The target is a DUF2007 domain-containing protein from Burkholderiales.

Target sequence: MEMVPIYTCLSESEAVVITSMMTAYDIDFLISNKHFGTMYPGVISTGLSEQILLVREDQVDIAKELLRSFIEHKDEN

Starting nanobody (numbered sequentially along the chain): QVQLQESGGGLVQPGGSLRLSCTASESISNFNIMGWYRQISGKERELVARIYDLIDMSDYSDSVKGRFTITRDNTKNTVYLQMNSLKRGDTAVYYCNARRDVFGIPEDIWGQGTQVTVSS

Predicted starting complex, target first:
Amino acid sequence: MEMVPIYTCLSESEAVVITSMMTAYDIDFLISNKHFGTMYPGVISTGLSEQILLVREDQVDIAKELLRSFIEHKDEN
Amino acid sequence: QVQLQESGGGLVQPGGSLRLSCTASESISNFNIMGWYRQISGKERELVARIYDLIDMSDYSDSVKGRFTITRDNTKNTVYLQMNSLKRGDTAVYYCNARRDVFGIPEDIWGQGTQVTVSS
């Protein structure tokens, strides 16, 4: 069963909340880091990394809908 | 202690229909996931259908898609499984499950099970 990237987290705090939601809804997921330090000469890498949420391919549709609903409710609170 | 009470099981001929009900002793809105599992004799318990509190989507196993429908009624604290076009291979004990997260620890509540027998 393949793991599919479905979301790039905006911050570490968002990543914590999203992974807690995935656990609560029995989603099989991974968090992967992405580094930017190789694209252009002269760009200083700050060590920042984006955290990418990957989910099991048969759970992609459910996971995306959970994310969409969570983002809508987060904005209202 | 949360309790789940299943009903609606029984004997039915192939092609027939049954509706299972699962009533919880507290509000079903307290659970992230509710669903139905089954255990066919000699096999491991398997997912049949699950419904989520946060989204308007349901999961079905491939073997039941198009024939079974899971629904919920929050006012009755009840989840239903409508089973149509029943086959002999659907014969199993059907269990209701309710799942919630308690401080990062998943809690699963199971009913006692109801027998569904499809036989001519």

Nothing here comes from a binding experiment; every structure and effect is a computed prediction.

The first mutant, M57R/D59M in CDR2, left predicted binding essentially unchanged. Binder Met57 had lain against Asp61, Ile62 and Glu65 on a target helix. Arg57 gave up Asp61, kept Ile62 and formed a salt bridge with Glu65, while Met59 touched Ile62 as Asp59 had. Arginine suits this acidic patch, but exposed salt bridges often barely repay the cost of displacing water. The starting sequence remained the working design.

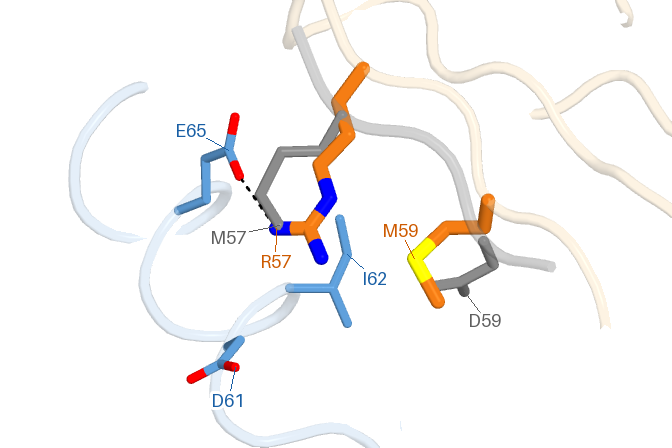
M57R/D59M beside target Asp61, Ile62 and Glu65, with old side chains gray, new ones orange and target residues blue. In every panel, a dashed line is a polar contact in that particular model; only those that persist from model to model count as bonds in the text.

N32M/D53Y was predicted to be harmless, though no improvement. Binder Asn32 (CDR1) and Asp53 (CDR2) had both hydrogen-bonded to target Tyr25. Met32 instead packed against Ala24 and Tyr25, and Tyr53 made no lasting contact. In CDR3, Arg99 traded its salt bridge to target Asp26 for hydrogen bonds to the backbone of Thr23 and Ala24. Gains and losses may have cancelled, and neither substitution was kept.

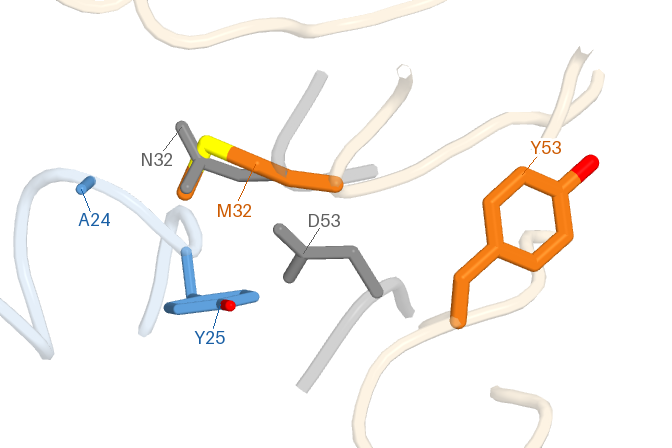
N32M/D53Y near target Ala24 and Tyr25.

Predicted binding was reduced by N32S/D59V. Ser32 still touched target Tyr25 but hydrogen-bonded to the Ala24 backbone instead, and Val59 kept the contact with target Ile62. Since the Met32 mutant had lost the same Tyr25 bond at no net cost, the contacts don't explain this drop.

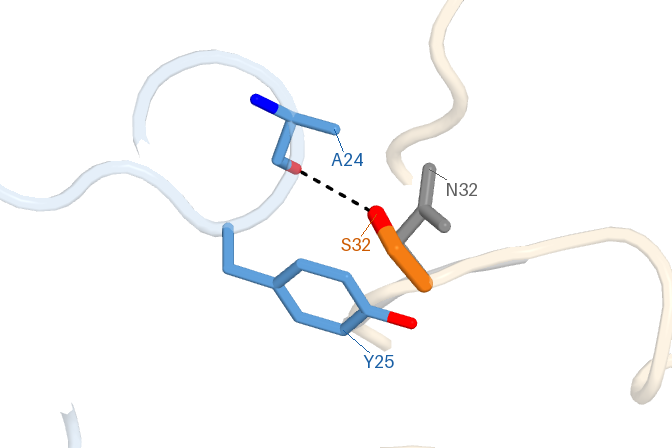
N32S with target Ala24 and Tyr25.

N32A/R50F was predicted to weaken binding greatly, and the nanobody could no longer be placed reliably. Alanine cannot make Asn32's hydrogen bond to target Tyr25, and phenylalanine cannot replace the salt bridge from Arg50 in CDR2 to target Asp26. Either loss could have been responsible.

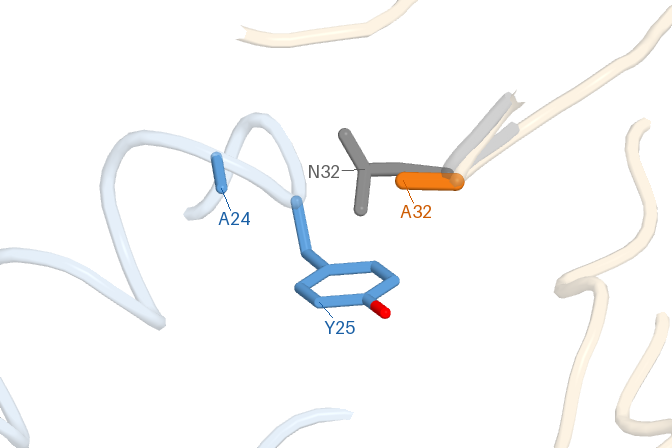
N32A overlaid on the working design's pose, near target Ala24 and Tyr25.

For R50K/Y52W, the predicted effect was strongly negative, with no dependable binding mode. Lysine kept the charge facing target Asp26, but lacks arginine's reach and paired hydrogen bonds. Binder Tyr52, in CDR2, had packed against target Tyr25 and Ile62, where tryptophan may be too bulky. Both swaps look conservative, so this area may need an exact fit.

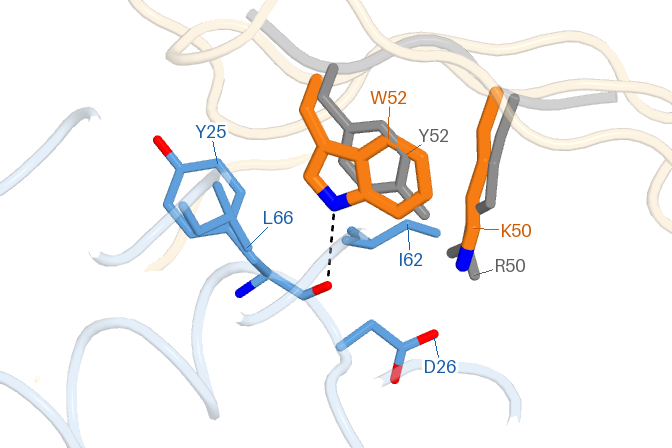
R50K/Y52W among target Tyr25, Asp26, Ile62 and Leu66.

L54W/I55V, also in CDR2, was predicted to be very harmful. Binder Leu54 had touched target Tyr25, Leu66 and Ser69, with a backbone hydrogen bond to Ser69, while Ile55 covered Ile62, Glu65 and Leu66. The mutant's placement was uncertain. Tryptophan could have crowded this largely hydrophobic surface, or valine could have left a gap.

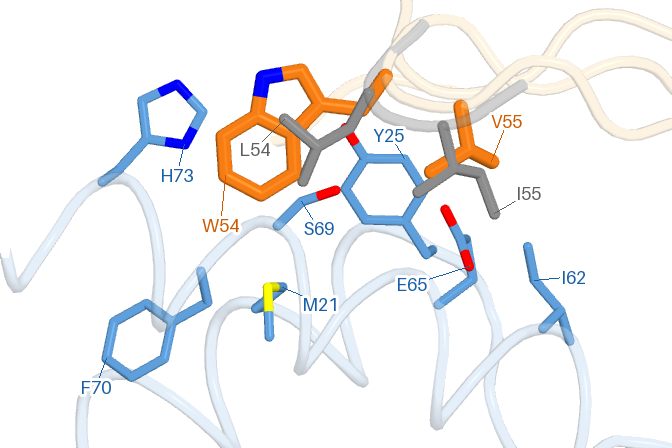
L54W/I55V near target Tyr25, Ile62, Glu65 and Ser69.

Predicted binding fell sharply with Y52R/D59Y/D101T, which yielded no trustworthy complex. Arg52 put a charge where an aromatic ring had met target Tyr25 and Ile62, a plausible mismatch. However, Tyr59 also added bulk beside Ile62, and Thr101 replaced the CDR3 aspartate touching target Ala24, so the cause is unresolved.

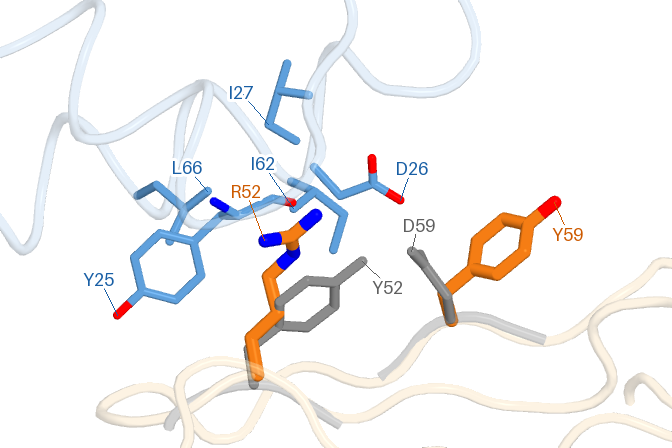
Y52R/D59Y overlaid on the working design's pose, near target Tyr25, Asp26 and Ile62.

N32A/Y52W had a large negative predicted effect. It altered two of the binder residues around target Tyr25, removing a hydrogen-bonding group and enlarging a ring, and no convincing pose emerged. Each substitution had already appeared in a poor mutant, but never alone.

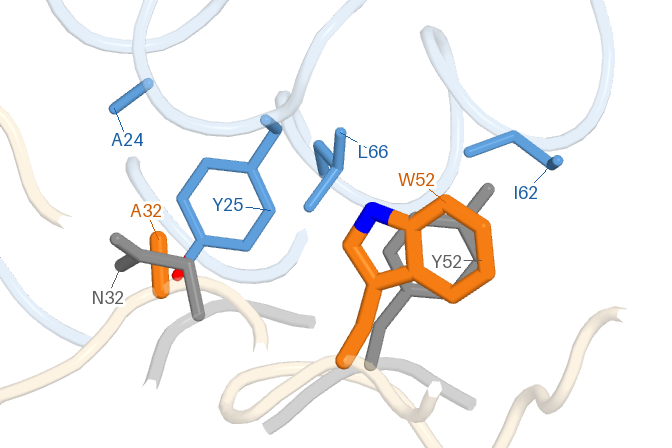
N32A/Y52W with target Ala24, Tyr25, Ile62 and Leu66.

With Y52S/I55T, predicted binding was greatly reduced and the docking was unreliable. Small hydroxyl-bearing side chains replaced the ring and the aliphatic group that had together covered target Tyr25, Ile62 and Leu66. That probably left too little nonpolar surface to bury.

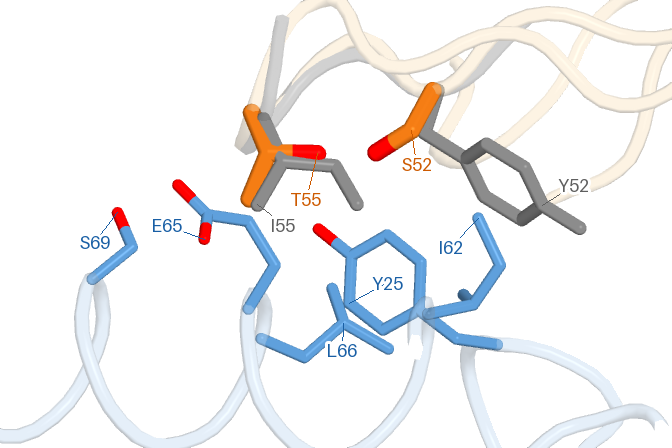
Y52S/I55T overlaid on the working design's pose, near target Tyr25, Ile62 and Leu66.

L54A/D101S/F103N was predicted to strengthen binding and became the working design. Ala54 still touched target Tyr25 but lost Leu66 and Ser69, suggesting those contacts were dispensable. In CDR3, Ser101 stayed against target Ala24, and position 103 had no stable contact before or after. Binder Arg99 gained a hydrogen bond to the Thr23 backbone, and Pro106 packed against Thr23. The first mutant had gained those too without benefit, so they are an incomplete explanation. Removing a negative charge near target Asp26 may have helped.

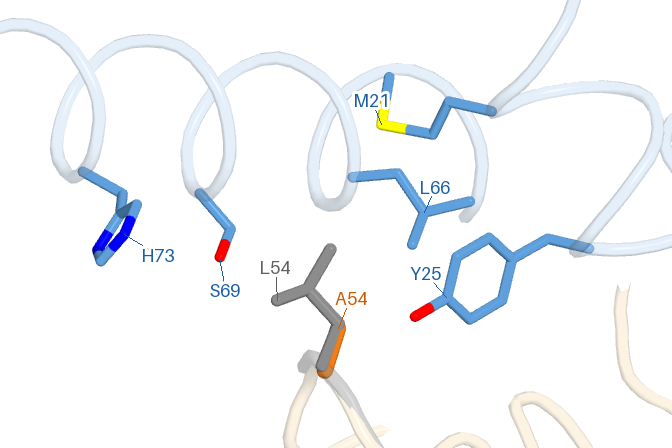
L54A near target Tyr25, Leu66 and Ser69.

Against this new working design, A54G/R99H/G104R was predicted to be severely harmful, leaving the pose undefined. Binder Arg99 had bridged target Asp26 and the Thr23 backbone, a job the shorter, mostly neutral histidine is unlikely to manage. Gly54 also removed the methyl group beside Tyr25, and Arg104 added bulk where glycine had only grazed Thr23.

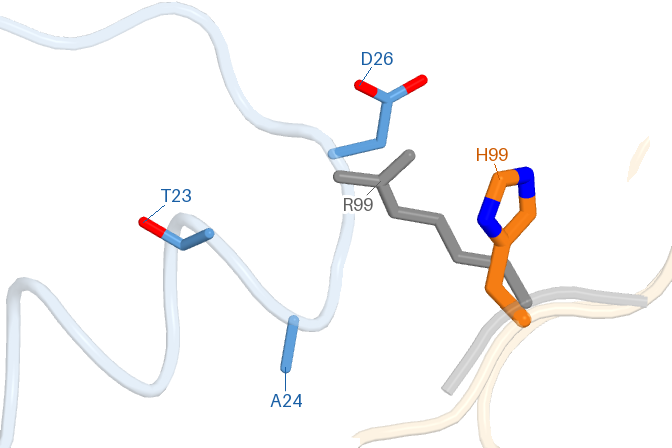
R99H overlaid on the working design's pose, with target Thr23, Ala24 and Asp26.

The predicted effect of I33V/R50S/I55M was strongly negative. Val33 shortened a CDR1 side chain resting on target Tyr25, Ser50 removed a charge partner of Asp26, and Met55 replaced a branched side chain on the target's Ile62–Leu66 stretch with a flexible one. No reliable complex was modelled, as with the other mutants lacking Arg50 or Ile55.

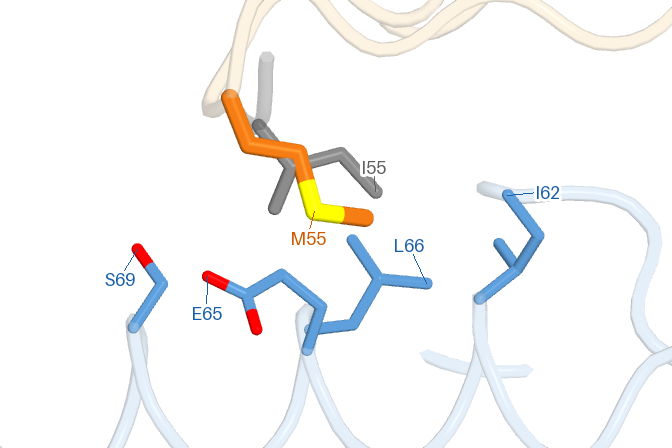
I55M overlaid on the working design's pose, near target Ile62, Glu65 and Leu66.

Predicted binding was improved by D53I/A54L, and both substitutions were carried forward. Ile53 gave up the aspartate's hydrogen bond to target Tyr25 and had no consistent contact of its own. The restored Leu54 packed against Tyr25 without regaining Leu66 or Ser69. Binder Arg99 added a hydrogen bond to the Ala24 backbone while keeping its salt bridge, although Asp59 lost touch with target Ile62. Shedding another acidic group beside an acidic target, or covering Tyr25 more fully, could account for the gain.

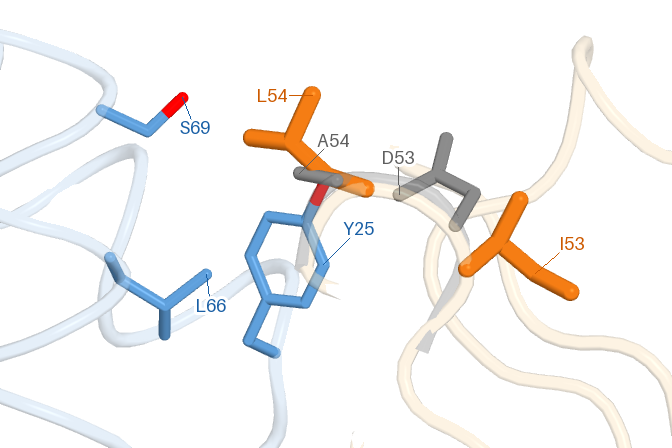
D53I/A54L with target Tyr25, Leu66 and Ser69.

S58A/P106V/D108N was predicted to be helpful and became the working design. Positions 58 (CDR2) and 108 (CDR3) had no persistent target contact in either form, and Val106 only brushed target Thr23, where proline had packed. The contacts don't explain the improvement. A change in loop shape or the loss of one more negative charge is possible.

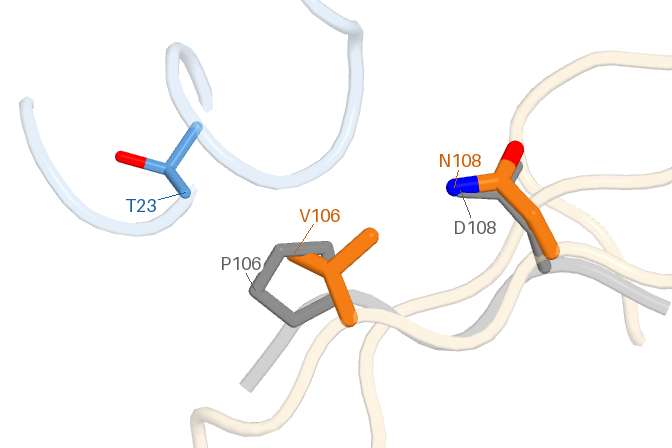
P106V/D108N near target Thr23.

The triple reversion I53D/S101D/V106P was predicted to weaken binding. Asp53 recovered its hydrogen bond to target Tyr25, Asp101 touched Ala24 as serine had, and Pro106 made no stable contact. Binder Leu54 and Met57 regained target Leu66 and Asp61, respectively, but Arg99 lost its bond to the Ala24 backbone. Restoring contacts was not enough, which fits the idea that the two aspartates carry an electrostatic cost, though the proline could also matter.

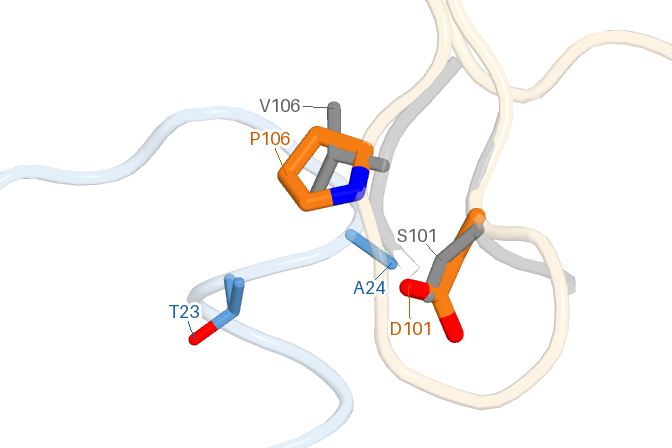
S101D/V106P with target Thr23 and Ala24.

S29D/F31I left predicted binding about the same and was not kept. Neither CDR1 position engaged the target before or after. The added aspartate suggests that any charge penalty depends on location.

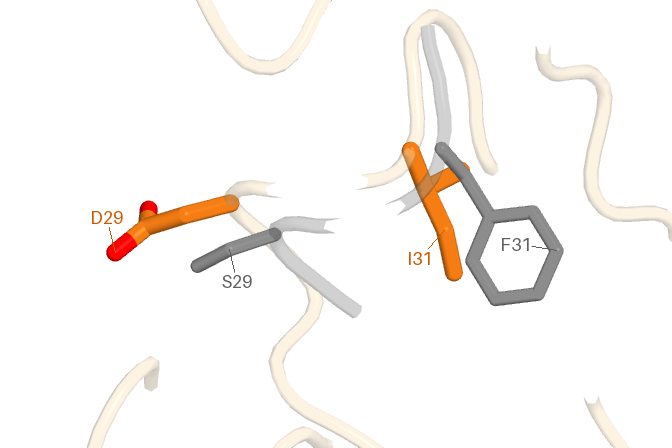
S29D/F31I, with no target residue close enough to draw.

N32G/I33W/R99Y was predicted to be very harmful. The original residues had held target Thr23 through Asp26, and the mutant adopted a different pose. Trp33 lay against target Thr8 and Ile52, Tyr99 against target Pro5 and Ile52, and Gly32 scarcely reached Pro5. The new aromatic contacts apparently could not make up for losing the original site.

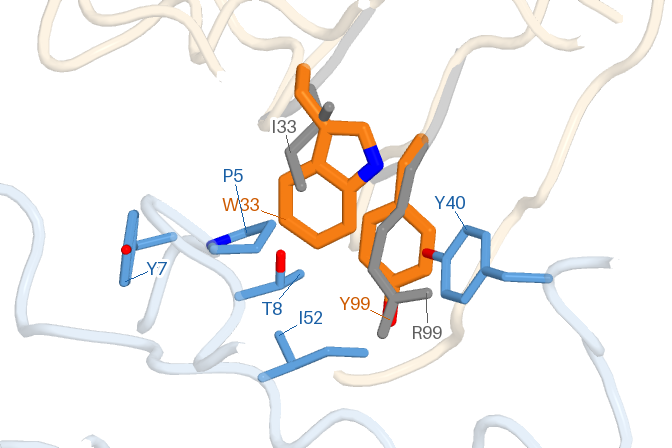
I33W/R99Y near target Pro5, Thr8 and Ile52, with the old binder overlaid on the new pose.

Predicted binding was greatly reduced by N32S/L54I/R99K, for which no pose was credible. Lysine kept the positive charge but probably could not match Arg99's simultaneous bonds to target Asp26 and the Thr23 and Ala24 backbone. Ser32 and the β-branched Ile54 also changed the fit around target Tyr25, so lysine cannot take all the blame.

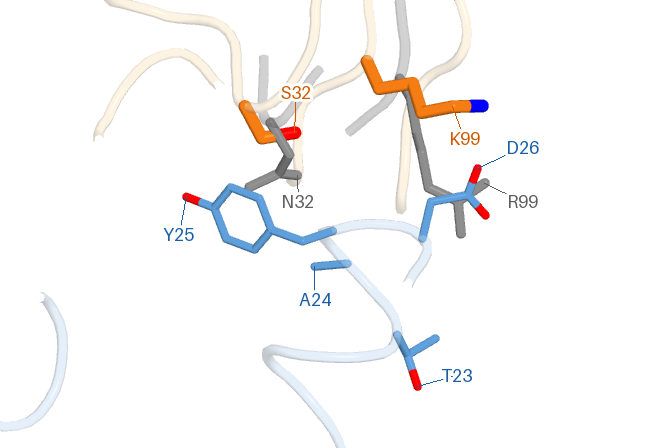
N32S/R99K with target Thr23, Ala24, Tyr25 and Asp26.

The best design overall was the one reached with S58A/P106V/D108N. It differed from the start by D53I/S58A/D101S/F103N/P106V/D108N, had a confidently modelled interface, and was predicted to bind far better.

Final sequence: QVQLQESGGGLVQPGGSLRLSCTASESISNFNIMGWYRQISGKERELVARIYILIDMADYSDSVKGRFTITRDNTKNTVYLQMNSLKRGDTAVYYCNARRSVNGIVENIWGQGTQVTVSS

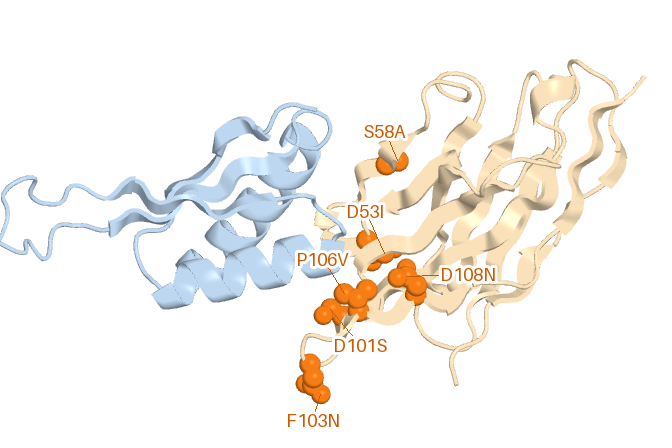
The final complex, with the target pale blue, the binder pale orange and side chains that differ from the start as orange spheres.

For this target, the predictions favor a binder that surrounds Tyr25 and pairs with the neighboring Asp26. Around Tyr25, that meant binder Asn32 for a hydrogen bond, Ile33 and Leu54 for aliphatic packing, and Tyr52 as a ring that also reached target Ile62. Asp26 was best served by arginines at binder positions 50 and 99, with Arg99 also bonding to the Thr23 and Ala24 backbone. Binder Ile55 and Met57 supplied nonpolar cover for the helix bearing Ile62, Glu65 and Leu66, and a small, neutral Ser101 suited the spot beside Ala24.

The predictions argue against replacing Ile33, Arg50, Tyr52, Ile55 or Arg99, even conservatively, and against shrinking Asn32 or putting tryptophan at 54. Every mutant that did so fared worse, although each carried other substitutions too. Positions 57 and 59 tolerated one paired change without gain. The improvements came mostly from the rim of the interface, and each removed an aspartate, at 53, 101 or 108. None of these was tested alone, but the predictions favor keeping the core intact and avoiding negative charge at those positions.